A protein surface that sets hydrophobic side chains beside charged groups and exposed backbone asks two things of a binder: cover the greasy parts, and find partners for the polar groups that lose their water. Here that surface belongs to a peptidoglycan-binding protein from Cyanophyceae, and the binder is an antibody Fv.

Target sequence: MVYSLSQFKAVLNGLGYNLGPDGHGGNYGNLLDSYTQAAIYEFQTEHRLPSTGVLDSATIEKARQLVRNLQHSLNLAVNAQLPVNEFYGVNTVKAVMQFQKTYDLPITGIAGYAVRKCLDNIVKQQLRQQLNSQRVSV

Starting design: VH: QVQLVQSGAEVKKPGASVKVSCKASGYGVTRGMIHWVRQAPGQGLEWMGETYFGFDFSTYNEKFKGKATMTRDTSTSTAYMELSSLRSEDTAVYYCTILSSDGHALAYWGQGTLVTVSS VL: DIVMTQTPLSLSVTPGQPASISCRSSQSLVIKGGGVSLEWYLQKPGQSPKLLIYKASNRASGVPDRFSGSGSGTGFTLKISRVEAEDVGVYYCFQNLEYPYTFGGGTKLEIK

Numbering is sequential along each chain, with no antibody scheme applied. The target presents Val90, Val93, Met97, Lys101 and Thr102 on helix, with loops around His24 and from Asp104 to Thr108. Structures and effects on binding are all computed, reflecting a model's judgment of the interface rather than measurement. Each variant is made from the best design so far, the baseline.

We begin with heavy-chain Y52V and light-chain L97Q and Y101Q. Heavy-chain Tyr52 rests on target Val93 and hydrogen-bonds to the Thr108 backbone, while light-chain Tyr101 and the Leu97 backbone hydrogen-bond to target Lys101. The predicted effect on binding is essentially nil, and the baseline stays. Val52 meets target Met97, and both glutamines only graze Lys101. New contacts, including heavy-chain Met33 against target Ile107, may offset the lost hydrogen bonds.

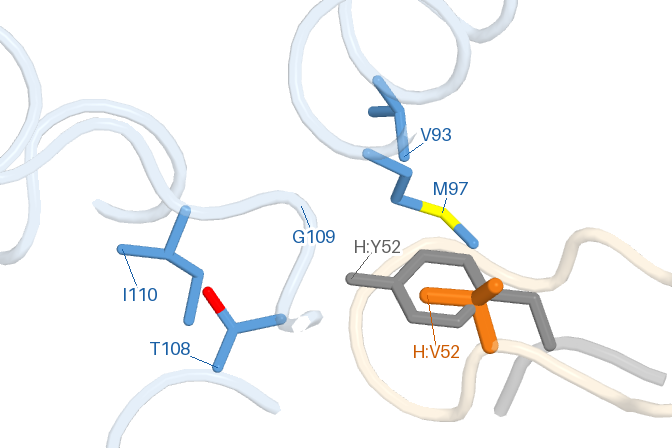
Heavy-chain Y52V near target Val93, Met97 and Thr108, with the old side chain gray, the new one orange and target residues blue. Dashes in these pictures mark polar contacts in a single prediction; only those that persist from model to model count as bonds in the text.

Next, heavy-chain F55W accompanies light-chain S37N. Phe55 lies against target Tyr28, Val90 and Val93, and Ser37 brushes target Lys101. The modelled consequence for complex formation is a loss. The variant cannot be placed reliably, so crowding by tryptophan is only a guess.

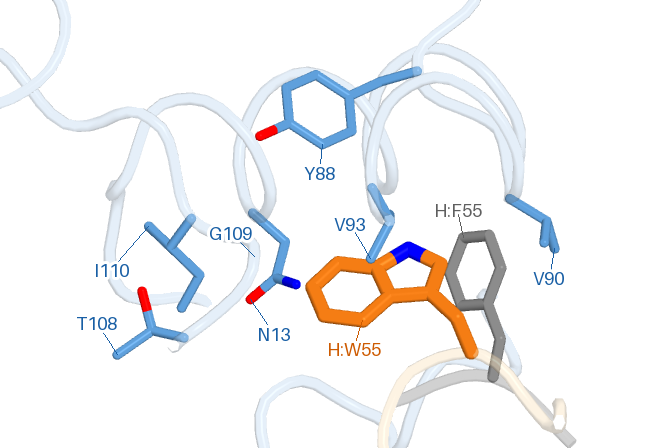
Heavy-chain F55W near target Tyr88, Val90 and Val93.

Now take heavy-chain T30L, Y52F and D102S. Thr30 contacts target His24 and Gly25, Tyr52 holds target Val93 and Thr108, and Asp102 skims target Pro106. Computationally, this variant binds comparably to the baseline and is set aside. Phe52 keeps its packing without the hydrogen bond, suggesting that the hydroxyl is dispensable. Leu30 and Ser102 make only glancing contact.

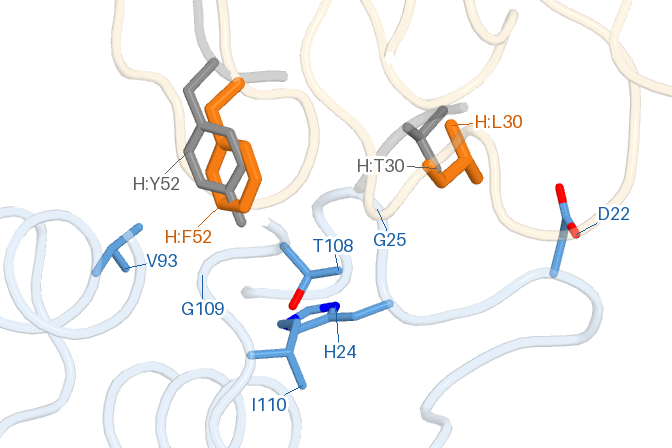
Heavy-chain Y52F and T30L near target His24, Gly25, Val93 and Thr108.

Heavy-chain S101N and light-chain S37L replace two serines, the first without steady contact, the second just reaching target Lys101. Predicted affinity stands above that of the baseline, and both replacements are carried forward. Leu37 packs against Lys101, plausibly using the lysine's hydrocarbon stem, while Asn101 grazes target Pro106. Heavy-chain Arg31 also gains a hydrogen bond to target Asn18, and light-chain Leu97 loses its bond to Lys101. Neither replacement can take sole credit.

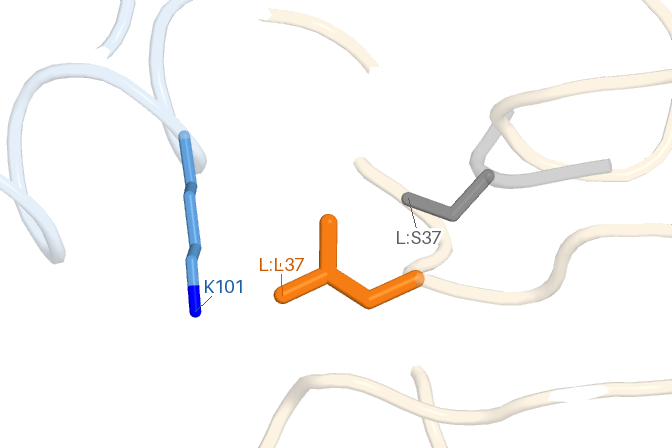
Light-chain S37L beside target Lys101.

Heavy-chain Y52F and F57W alter two rings on the hydrophobic patch. In this baseline Tyr52 covers target Val93 and Met97, and Phe57 covers target Val90 and Val93. The prediction for binding is a loss, with no dependable structure. Since Y52F is tolerated in an earlier variant, suspicion falls on the bulk of Trp57.

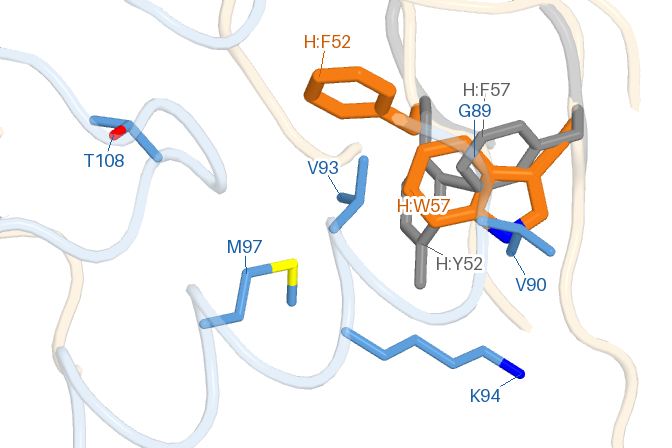
Heavy-chain F57W and Y52F, laid onto the earlier design's pose, near target Val90, Val93 and Met97.

Consider heavy-chain G32P and Y52W with light-chain Y101N. Gly32 has no steady partner, Tyr52 sits on target Val93 and Met97, and Tyr101 hydrogen-bonds to target Lys101. Complex formation is predicted to suffer greatly. The new contacts are unresolved, but proline may distort the loop, tryptophan may crowd the patch, and asparagine may fall short of the lysine.

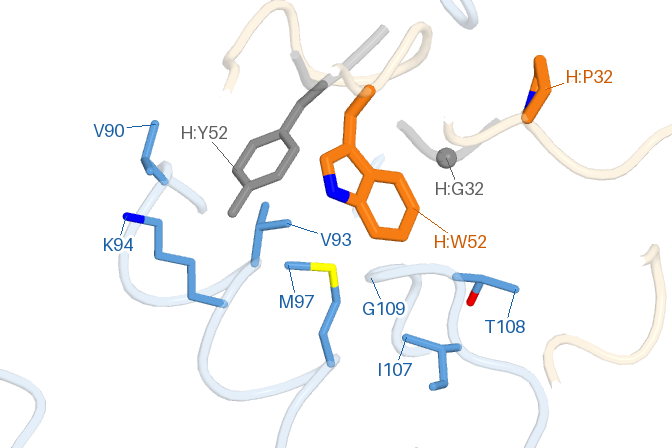
Heavy-chain Y52W and G32P near target Val93, Met97, Ile107 and Thr108.

Light-chain I31L and K55D come next. Ile31 leans on target Thr102, and Lys55 forms a salt bridge with target Asp104. In the computation, this variant binds far less favorably than the baseline. No trustworthy arrangement emerges, although the likely problem is that an attractive charge pair becomes two repelling carboxylates. The altered branching at position 31 may also contribute.

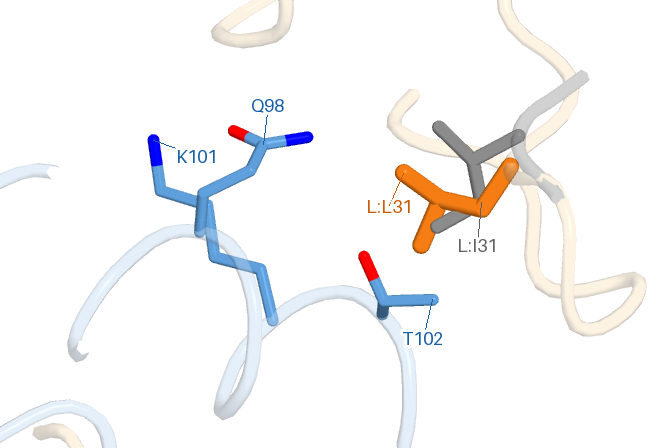
Light-chain I31L, laid onto the earlier design's pose, near target Gln98, Lys101 and Thr102.

Another variant joins heavy-chain M33Y to light-chain I31Y and Y101N. The old residues touch target Met97, Thr102 and Lys101, respectively. Expected affinity falls far below the baseline's, and the geometry is uncertain. Rigid rings may fit poorly where aliphatic side chains sit, and asparagine again may forfeit the hydrogen bond to lysine.

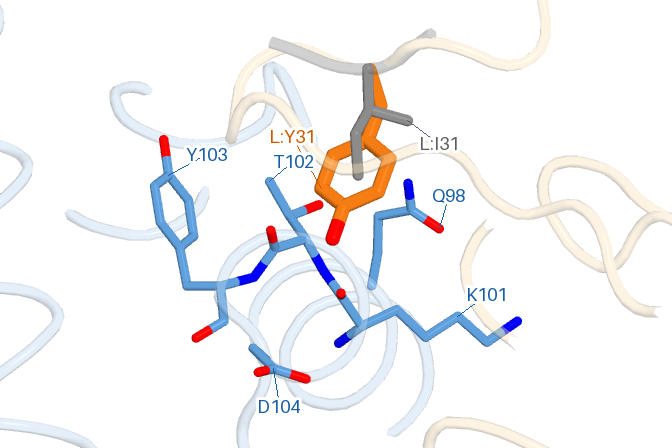
Light-chain I31Y, laid onto the earlier design's pose, near target Lys101, Thr102 and Asp104.

Light-chain I31Y, K32W and K55Y introduce aromatic rings. Ile31 contacts target Thr102, Lys32 lightly touches target Ala77, Thr102, Tyr103 and Gln126, and Lys55 pairs with target Asp104. The computed verdict on binding is a large loss. With no reliable complex to inspect, we can only infer that added bulk, removal of the salt bridge, or both are responsible.

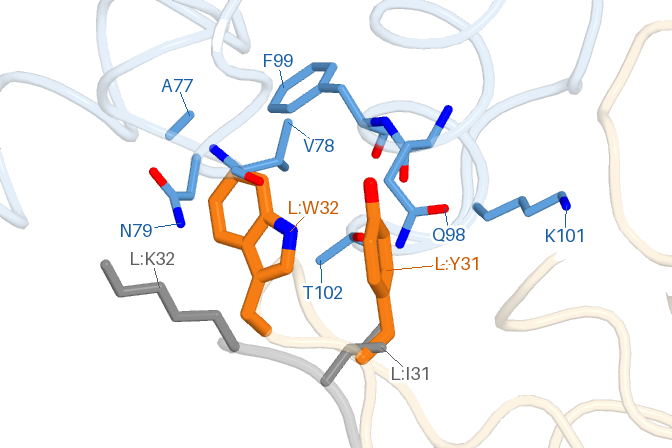
Light-chain K32W and I31Y, laid onto the earlier design's pose, near target Ala77, Lys101 and Thr102.

Turn to heavy-chain D56S and L99Q with light-chain L37V. Asp56 lacks steady contact, Leu99 grazes target Ile107, and Leu37 rests on target Lys101. The predicted consequence for the complex is a loss, and its structure is left unsettled. Valine may be too short to cover the lysine, or glutamine may disturb a nonpolar setting.

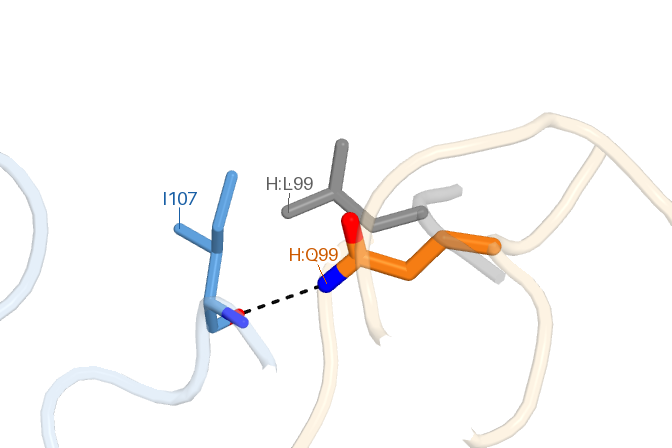
Heavy-chain L99Q beside target Ile107.

Heavy-chain F55M and D102S follow. Phe55 currently contacts target Gly14, Tyr88 and Val93, while Asp102 skims target Leu105 through Ile107. Computationally, the variant binds more favorably and becomes the baseline. Met55 settles on target Gly89, Val90 and Val93, and Ser102 brushes target Pro106 and Thr108. Heavy-chain Phe57 and Asn101 gain packing on target Lys94 and Ile107, respectively. Flexible methionine may follow the helix surface better than a ring, though its effect is not isolated.

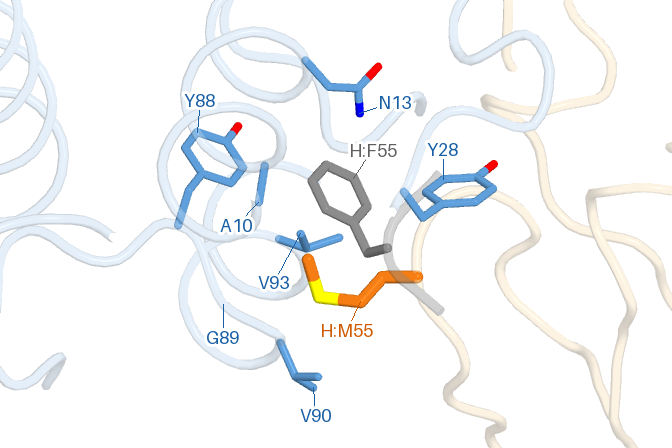
Heavy-chain F55M near target Tyr88, Gly89, Val90 and Val93.

Now pair heavy-chain T30L with M55E. Thr30 only skirts target Asp22 through His24, and Met55 covers target Gly89, Val90 and Val93. Modelled affinity stands far below that of the baseline. No pose is secure, but the probable cost is stripping water from a carboxylate beside valines that cannot compensate it.

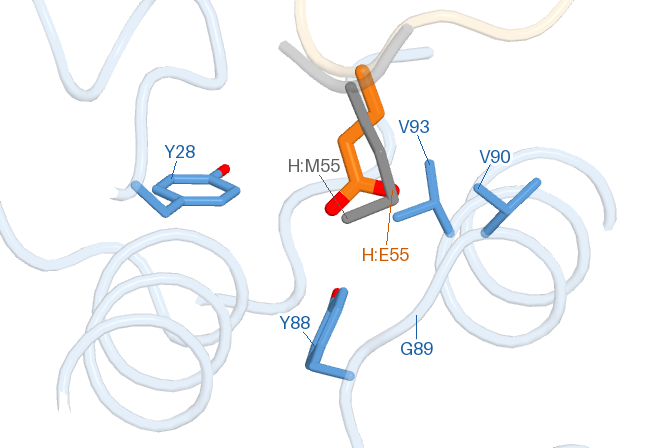
Heavy-chain M55E near target Gly89, Val90 and Val93.

Heavy-chain T30L and Y52F return with G103L. Thr30 lies at the edge of the target's His24 loop, and Gly103 brushes target Pro106. Tyr52 packs against target Val93, Met97 and Thr108, hydrogen-bonding to the Thr108 backbone. The binding prediction is a gain, and all three replacements are kept. Phe52 retains Val93 and Met97, Leu30 grazes His24, and Leu103 has no steady partner. The benefit may be indirect: heavy-chain Arg72 and Thr74 gain hydrogen bonds to the target's Gly25 backbone and Asn27, and heavy-chain His104 meets target Asp104.

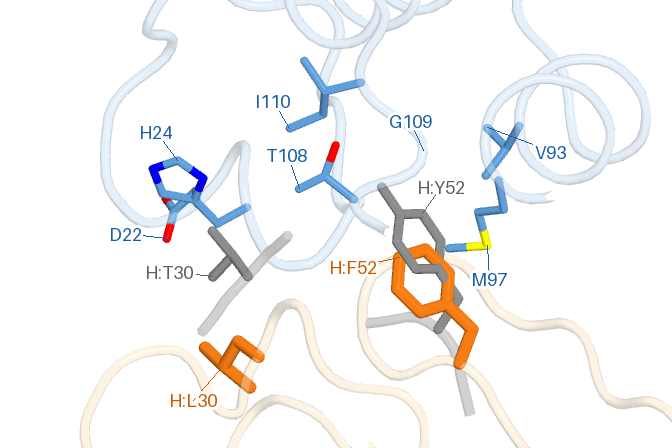
Heavy-chain Y52F and T30L near target His24, Val93, Met97 and Thr108.

Take heavy-chain M55L with light-chain I31T and K32V. Met55 covers target Gly89, Val90 and Val93, Ile31 contacts target Thr102 and Asp104, and Lys32 contacts target Thr102 and Tyr103. Complex formation is expected to be less favorable. Leu55 no longer packs against Gly89, Val32 keeps only Tyr103, and Thr31 gives up Asp104 while hydrogen-bonding to the Thr102 backbone. That new bond apparently does not repay the thinner packing.

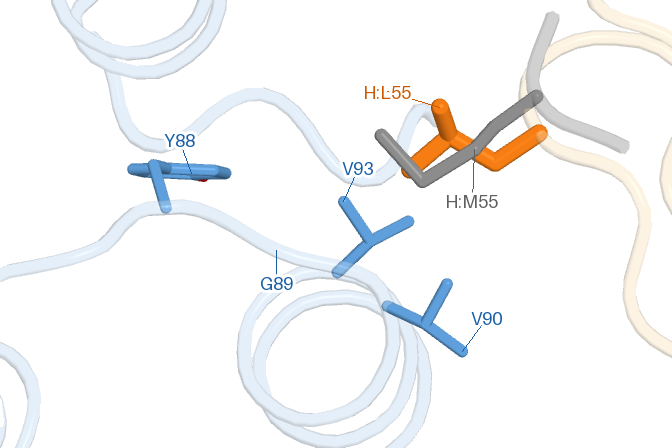
Heavy-chain M55L near target Tyr88, Gly89, Val90 and Val93.

Heavy-chain I34L and S100N replace residues with no steady hold on the target. As computed, the variant binds more favorably than the baseline, and both replacements are kept. Neither new residue makes steady contact either, so the contacts do not explain the gain.

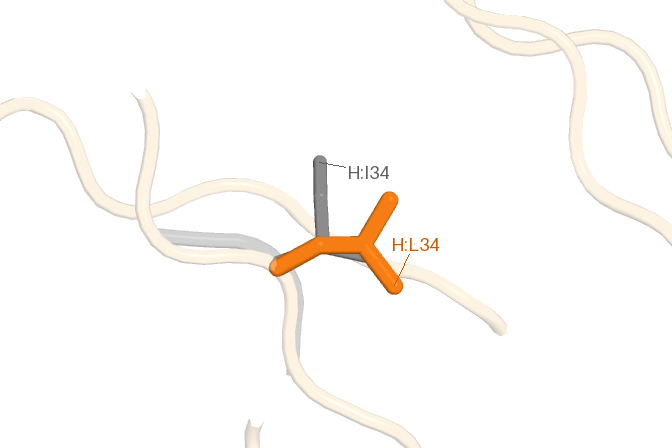
Heavy-chain I34L, with no target residue close enough to be drawn.

This variant is the best overall, with predicted binding far better than at the start and a confidently modelled interface. It carries heavy-chain T30L, I34L, Y52F, F55M, S100N, S101N, D102S and G103L, plus light-chain S37L.

Final design: VH: QVQLVQSGAEVKKPGASVKVSCKASGYGVLRGMLHWVRQAPGQGLEWMGETFFGMDFSTYNEKFKGKATMTRDTSTSTAYMELSSLRSEDTAVYYCTILNNSLHALAYWGQGTLVTVSS VL: DIVMTQTPLSLSVTPGQPASISCRSSQSLVIKGGGVLLEWYLQKPGQSPKLLIYKASNRASGVPDRFSGSGSGTGFTLKISRVEAEDVGVYYCFQNLEYPYTFGGGTKLEIK

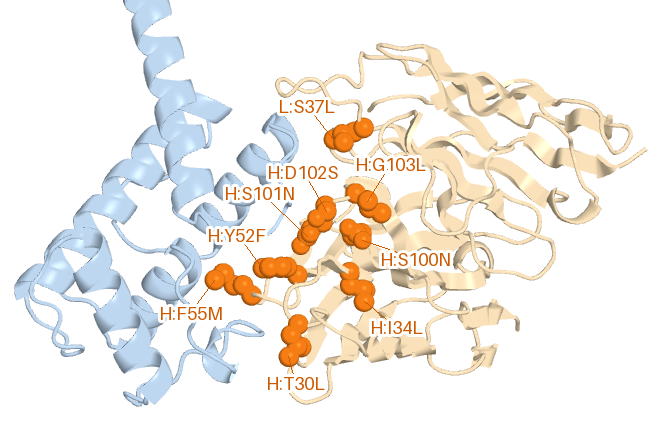
The final complex, with the target pale blue, the binder pale orange and side chains that differ from the start as orange spheres.

What, then, does this target want? Over its Val90, Val93 and Met97, the predictions favor moderately sized hydrophobic side chains: heavy-chain Met33, Phe52, Met55 and Phe57. Around target Lys101 they favor nonpolar packing from light-chain Leu37, with hydrogen bonds from light-chain Tyr101 and the Asn96 backbone. Light-chain Ile31 and Lys32 cover the target's Thr102 region, and light-chain Lys55 supplies a positive charge for target Asp104.

Along the target's loops, the predictions favor polar partners. Heavy-chain Asn101 and His104 hydrogen-bond to the target backbone at Ile107 and Leu105. Heavy-chain Arg31, Arg72 and Gly54 bond to target His24 through Gly26, with heavy-chain Leu30 packing alongside.

The predictions disfavor variants with tryptophan or negative charge on the hydrophobic patch, aromatic rings at light-chain positions 31 and 32, asparagine at light-chain position 101, or no lysine opposite target Asp104. Because every replacement is tested in company, these preferences remain inferences from combinations.